# Shaping a minibinder against a CheY-like receiver domain

The target is a CheY chemotaxis protein or CheY-like receiver domain from Paracoccaceae, and the starting design is an 85-residue minibinder. Nothing here has been measured: all structures and effects on binding are computed predictions.

Target: MSTLNLAGRRIFVVEDEALLAWDICAQIEACGGVVIGPAMSLAAAHDALQENSDLDGSVLDIRLGKEMAYPLIEPLEHAGVPVVFASSESREGIPSRYAHIPLFRKPIDFRQVAKQLFTGR

Starting design: SPADLTPEQREKIEEAKELLRRLAEEEGLDNAGQFLAFRIFRKLLAGEPLDKRRIRREIRQNVRDKSAQNKIYRVIMRLAAEILQ

Predicted complex (target, then binder):
Amino acid sequence: MSTLNLAGRRIFVVEDEALLAWDICAQIEACGGVVIGPAMSLAAAHDALQENSDLDGSVLDIRLGKEMAYPLIEPLEHAGVPVVFASSESREGIPSRYAHIPLFRKPIDFRQVAKQLFTGR
Amino acid sequence: SPADLTPEQREKIEEAKELLRRLAEEEGLDNAGQFLAFRIFRKLLAGEPLDKRRIRREIRQNVRDKSAQNKIYRVIMRLAAEILQ
Repeated sequence: MSTLNLAGRRIFVVEDEALLAWDICAQIEACGGVVIGPAMSLAAAHDALQENSDLDGSVLDIRLGKEMAYPLIEPLEHAGVPVVFASSESREGIPSRYAHIPLFRKPIDFRQVAKQLFTGR
Repeated sequence: SPADLTPEQREKIEEAKELLRRLAEEEGLDNAGQFLAFRIFRKLLAGEPLDKRRIRREIRQNVRDKSAQNKIYRVIMRLAAEILQ
């Protein structure tokens, strides 16, 4: 198995549960990535998007407490930032307009997520 | 690096996660505070010295509210006392 090296790529993480956020961030950092965030609310995620440029990828939990992360998708896609979902939600619960976004069920293995975000790049 | 943790350290991480949930409930610590507390604790588990001044400085750099700062500090110290003994 080849060793994943993110080479300082900047990965935006949106996850509101502390220990899950920690786990995702630790995996990214172990592979040489830079975590932007984690943003633990929709409001914090919007602020982070405004304050950070040059994002290379993003990992969004769909449910952020009582809010959904969907409003983040259009800004990220307009910025050319690849998006994946990391969530307990099934694909059947995801609106069809977001069907193009890959879904990884928790617990995630960021090596697999990185393949989706960066294969062919 | 998190990837360099021994099996014993990884087991202690799981114990610390369970303890963190209880301590956070006791202190009324929100998810952002829990994340910061655990991030700092993980550095201690990975071998960084327990330097109270540096820990308080890191908390202040990330949290403005003094009550929240104190809660985070207390949670870190209890994690260290119970897991790193």

The binder rests two helices against the target helix that carries Leu19 and Trp22. From binder helix 1, Ile13, Lys17, Leu20 and Arg21 touch one or both of those residues. Helix 2 supplies Asn31, Phe35, Phe38, Arg39 and Arg42.

Each trial mutates the working design, the best one so far, and is compared with it. Residues belong to the binder unless marked as the target's.

## Helix 2 and its surroundings

Trial 1. What does A3S+F38H do? Ala3, in the N-terminal loop, grazes target Ala30, while Phe38 lies against target Leu19 and Trp22.

Prediction: The pair is deleterious, and no reliable pose emerges. Histidine may be too polar for this greasy surface, though A3S could contribute.

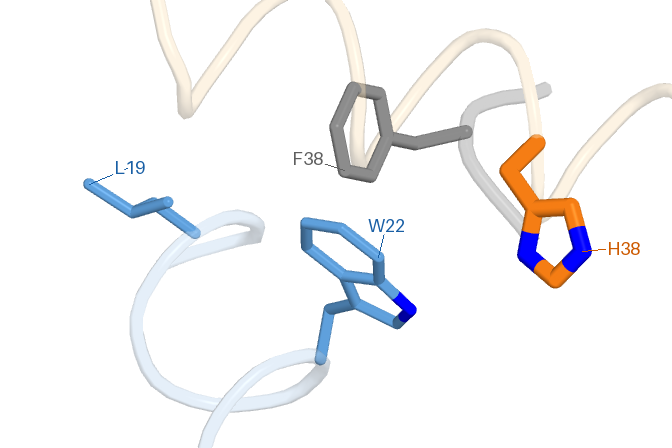
F38H beside target Leu19 and Trp22, with the old side chain gray, the new one orange and target residues blue. In every panel, a dashed line is a polar contact in that particular model; a bond that most other predictions lack is treated as absent in the text.

Trial 2. How does F35L fare? Phe35 spans target Ala18, Ala21, Trp22, Cys25, Pro38 and Met40.

Prediction: The variant underperforms in silico, with its placement uncertain. Leucine is hydrophobic too, but probably cannot cover this broad patch as a flat ring does.

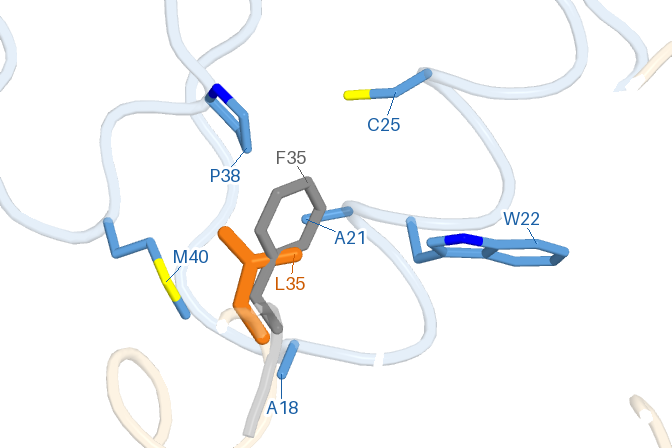
F35L among target Ala21, Trp22, Cys25, Pro38 and Met40.

Trial 3. What follows from N31Y+A32I? Asn31 hydrogen-bonds to the backbone of target Asp16 and Ala18, and Ala32 brushes target Met40.

Prediction: Computed affinity falls, and no dependable complex forms. The larger side chains may crowd the target or disrupt those bonds.

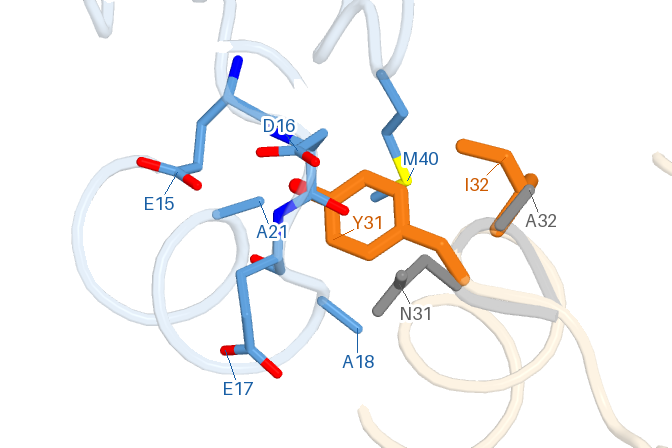
N31Y+A32I laid onto the earlier pose, near target Asp16, Ala18 and Met40.

Trial 4. What about F35M+R39Y? Phe35 covers the patch around target Ala21, and Arg39 forms a salt bridge with target Glu29.

Prediction: Modelled binding weakens, and the pose is unresolved. The ring at 35 and the charge at 39 disappear together, so either could be responsible.

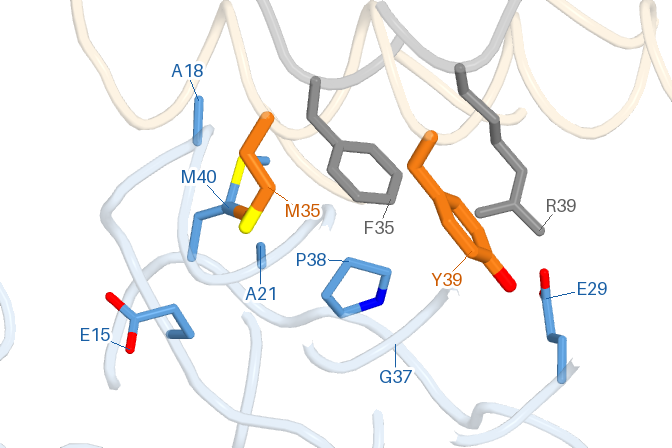
F35M+R39Y near target Ala21, Glu29, Pro38 and Met40.

Trial 5. How does N31H+F35Y compare? It replaces both the amide bonded to the target backbone and the ring beside target Ala21.

Prediction: The pair is neutral and is not kept. His31 retains the hydrogen bond to target Ala18, Tyr35 keeps the old contacts except target Cys25, and Gln34 now touches target Ala18. Similar chemistry seems to preserve the fit.

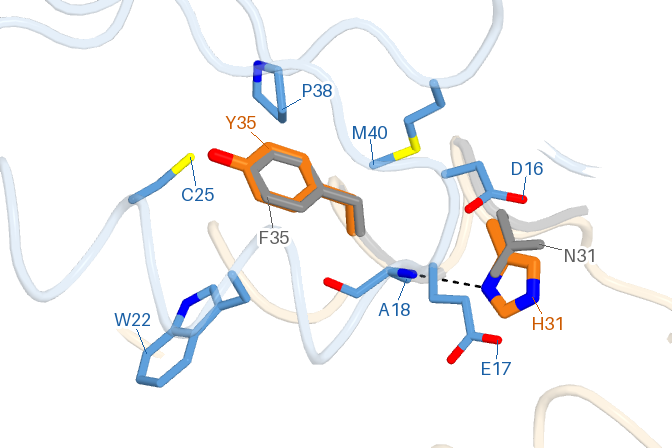
N31H+F35Y near target Asp16, Ala18, Trp22 and Met40.

Trial 6. What happens with F35W+R42K? Phe35 and Arg42 both lean on target Trp22.

Prediction: The design underperforms in silico and lacks a trustworthy pose. Tryptophan may be too large for the patch, or lysine may cover the target's indole ring less well than arginine.

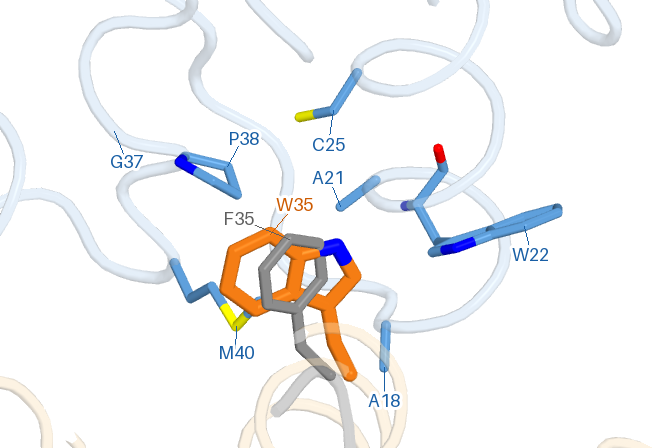
F35W among target Ala21, Trp22, Pro38 and Met40.

Trial 7. What does F38M do? Phe38 contacts target Leu19 and Trp22.

Prediction: Computed affinity rises sharply, and this becomes the working design. Met38 keeps target Trp22 but leaves target Leu19, while Gln34 reaches target Ala18. A flexible, nonpolar chain may let the helix settle better than a rigid ring does.

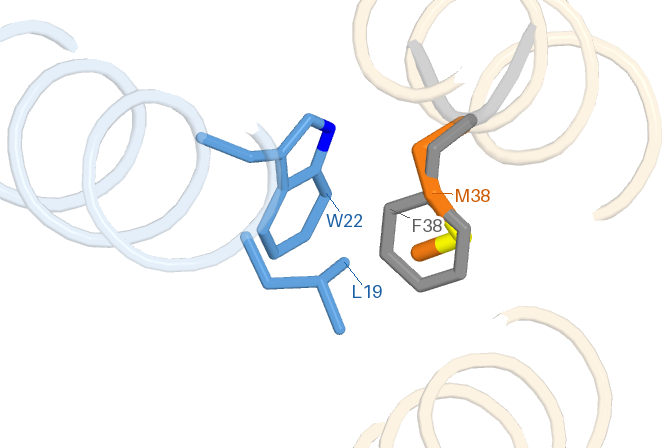
F38M beside target Leu19 and Trp22.

Trial 8. How does Q34L+F35Y fare? Gln34 touches target Ala18, and Phe35 fills the neighbouring patch.

Prediction: The pair is strongly deleterious. Leu34 touches target Ala18 and Leu19, Tyr35 keeps the ring's contacts, and Asn31 stops packing against target Asp16 and Glu17. Tyrosine was tolerated in trial 5, which casts suspicion on leucine.

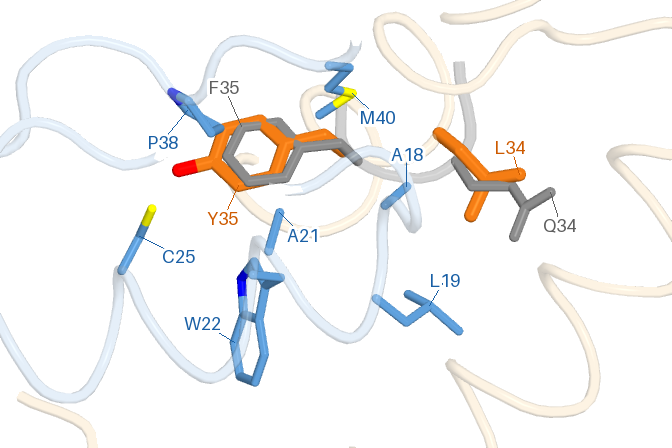
Q34L+F35Y near target Ala18, Leu19, Ala21 and Trp22.

Trial 9. What comes of F35M+R39I? Phe35 sits against target Ala21 and its neighbours, while Arg39 pairs with target Glu29.

Prediction: Expected affinity drops steeply, with no reliable pose. As in trial 4, the ring, the salt bridge or both appear to matter.

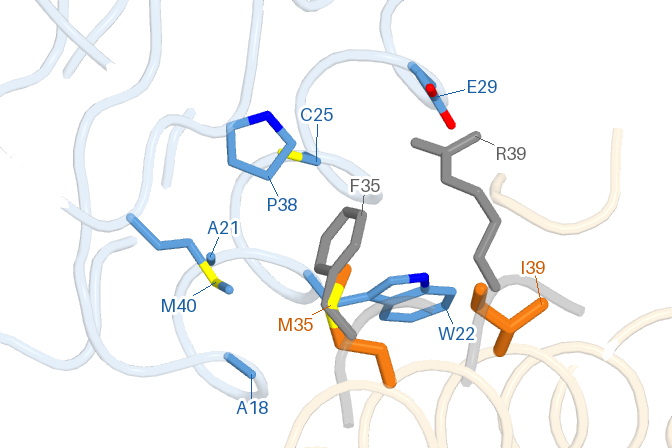
F35M+R39I near target Ala21, Trp22, Glu29 and Met40.

Trial 10. What about R39M+R42N? These arginines meet target Glu29 and Trp22, respectively.

Prediction: Modelled binding weakens greatly, and placement is uncertain. Methionine cannot form the salt bridge, and asparagine may be too short to cover the indole.

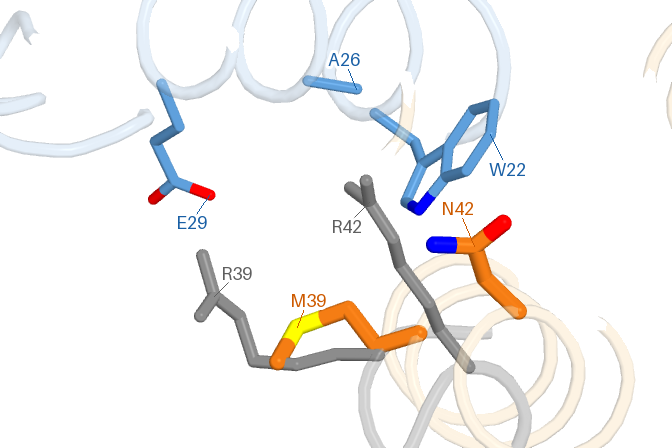
R39M+R42N near target Trp22, Ala26 and Glu29.

## The N-terminal loop and both helices

Trial 11. What does P2H+R42K do? Pro2 grazes target Ala30, and Arg42 rests on target Trp22.

Prediction: The variant underperforms badly in silico, without a dependable pose. R42K also appeared in trial 6, making lysine a suspect, but neither trial isolates it.

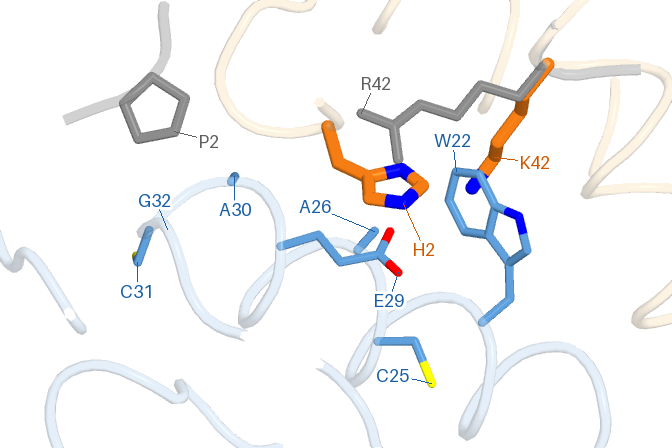
P2H+R42K laid onto the earlier pose, near target Trp22, Glu29 and Ala30.

Trial 12. How does P2I+E15Q compare? Pro2 brushes target Ala30, while Glu15 in helix 1 has no lasting target contact.

Prediction: Computed affinity is essentially unchanged, and the working design stays. Neither new side chain holds a contact, which probably explains the tie.

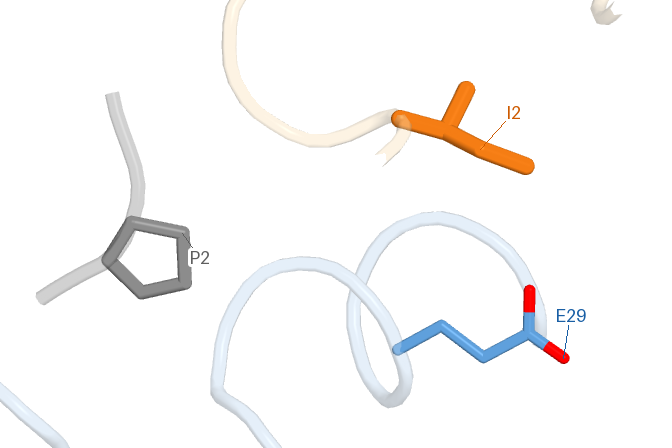
P2I near target Glu29, with the old binder laid onto the new pose.

Trial 13. What does Q34L do alone? Gln34 lies against target Ala18.

Prediction: The mutation is strongly deleterious, enough to account for trial 8. Leu34 still touches target Ala18, and Met38 gains target Leu19. However, Asn31 loses its packing on target Asp16 and Glu17 and its hydrogen bond to target Ala18. Branched, nonpolar leucine may sit poorly beside this polar edge.

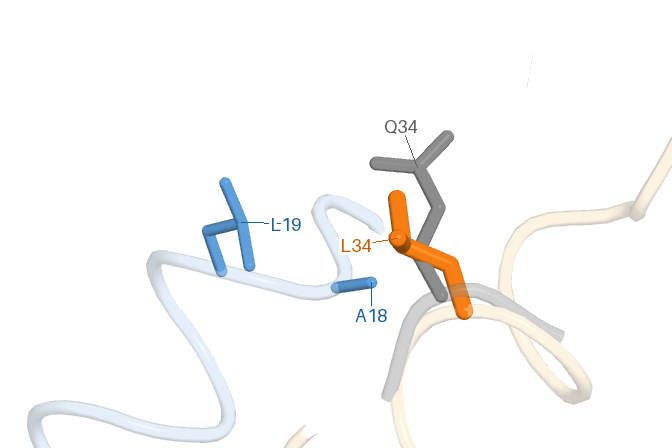
Q34L beside target Ala18 and Leu19.

Trial 14. What follows from A3F+R42F? Ala3 now has no persistent contact, and Arg42 rests on target Trp22.

Prediction: The pair far outperforms the working design in silico and replaces it. Phe3 reaches target Gln27, Ala30, Cys31 and Arg111, Phe42 keeps target Trp22, and Met38 regains target Leu19. The added patch and a ring against the indole could both help. Asn31 again stops packing on target Asp16 and Glu17, so that loss alone is unlikely to explain the Q34L results.

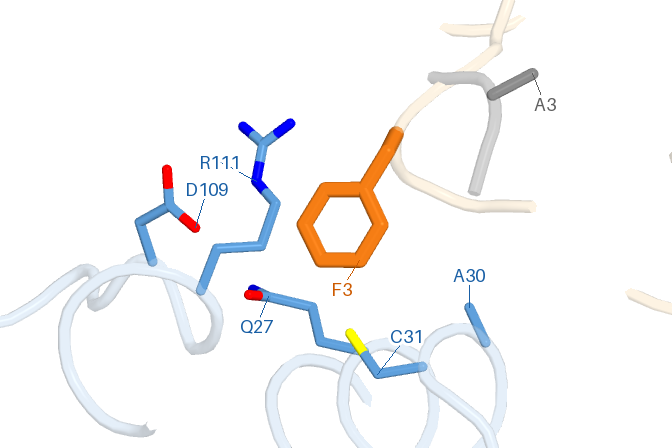
A3F near target Gln27, Ala30, Cys31 and Arg111, with the old binder laid onto the new pose.

Trial 15. How does R21L+R39H fare? Arg21 touches target Leu19, and Arg39 bridges to target Glu29.

Prediction: Expected affinity falls sharply. Leu21 loses contact, and His39 only skims target Trp22, with no salt bridge. Both replacements probably lack arginine's reach, and histidine is mostly uncharged.

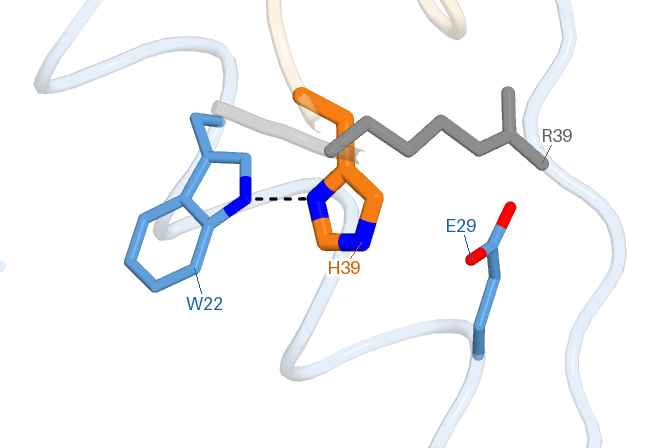
R39H near target Trp22 and Glu29.

Trial 16. What happens with F3L+I13N? Phe3 covers the patch around target Ala30, and Ile13 contacts target Trp22.

Prediction: Modelled binding weakens substantially. Leu3 retains only target Gln27, and Asn13 hardly reaches target Trp22. Pro2 and Lys17 also lose contacts, and Asn31 loses its bond to target Ala18. Less hydrophobic coverage at either site may loosen the whole interface.

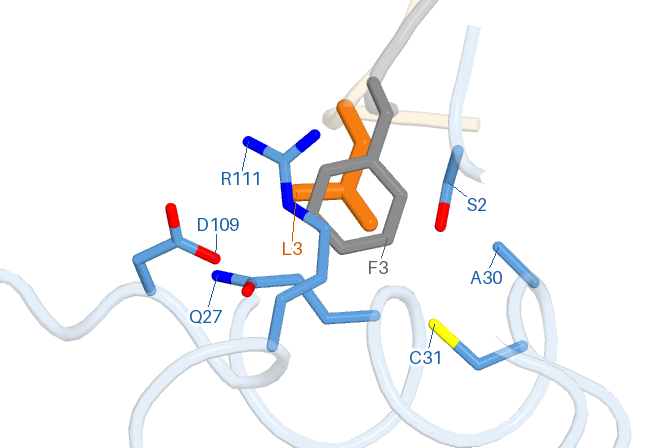
F3L near target Gln27, Ala30, Cys31 and Arg111.

Trial 17. What about S1T+K17Q? Ser1 grazes target Ala30, while Lys17 lies across target Leu19 and Trp22.

Prediction: The pair is highly deleterious, and no reliable pose emerges. Lysine's long chain and charge may suit the indole better than glutamine, though S1T is not ruled out.

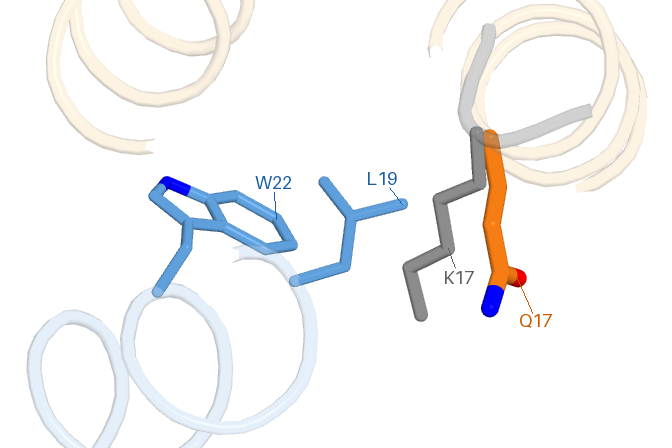
K17Q laid onto the earlier pose, beside target Leu19 and Trp22.

Trial 18. What does P2I+E11R do? Pro2 now contacts target Ala26, Gln27 and Ala30, while Glu11 in helix 1 makes no steady contact.

Prediction: Computed affinity rises, and the pair is kept. Ile2 touches target Trp22, Ala26 and Gln27. Unlike in trial 12, the loop already lies on the target, perhaps letting isoleucine contribute. Arg11 makes no lasting contact, but a charge or helix effect remains possible.

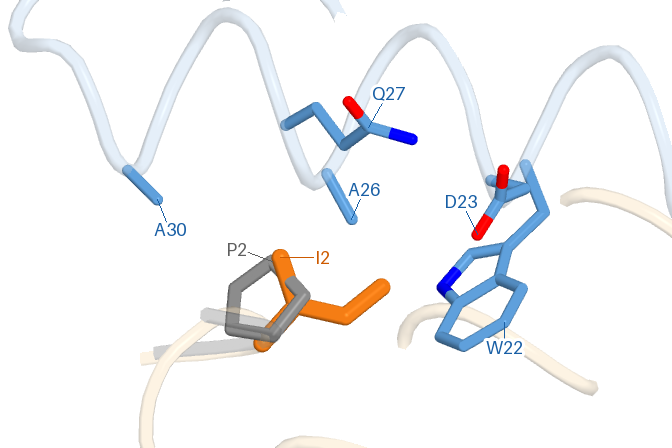
P2I near target Trp22, Ala26, Gln27 and Ala30.

## The whole interface

The best design comes from trial 18 and carries P2I+A3F+E11R+F38M+R42F. It far outperforms the start in silico, and its interface is modelled with confidence.

Final design: SIFDLTPEQRRKIEEAKELLRRLAEEEGLDNAGQFLAMRIFFKLLAGEPLDKRRIRREIRQNVRDKSAQNKIYRVIMRLAAEILQ

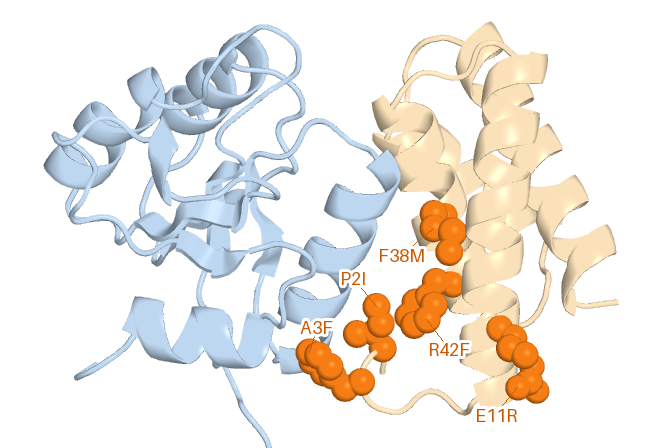
The final complex, with the target pale blue, the binder pale orange and side chains that differ from the start as orange spheres.

The predictions favor surrounding target Trp22 with nonpolar surface from Ile2, Ile13, Met38, Phe42 and the chain of Lys17. Flexible methionine suits position 38, where it joins Lys17 and Arg21 on target Leu19. Position 35 seems to need a phenylalanine-sized ring over target Ala21, Cys25, Pro38 and Met40, and a ring at position 3 extends the interface to target Cys31 and Arg111.

At the edges, the predictions favor a hydrogen-bonding residue at 31 for the target backbone, glutamine at 34, and arginine at 39 for target Glu29.

Avoid leucine at 34 or 35, each predicted to be deleterious alone. Evidence from paired mutations is less certain, but it argues against removing the charge at 39, placing lysine at 42, shrinking Phe3, or putting shorter, polar side chains at 13, 17, 38 or 42.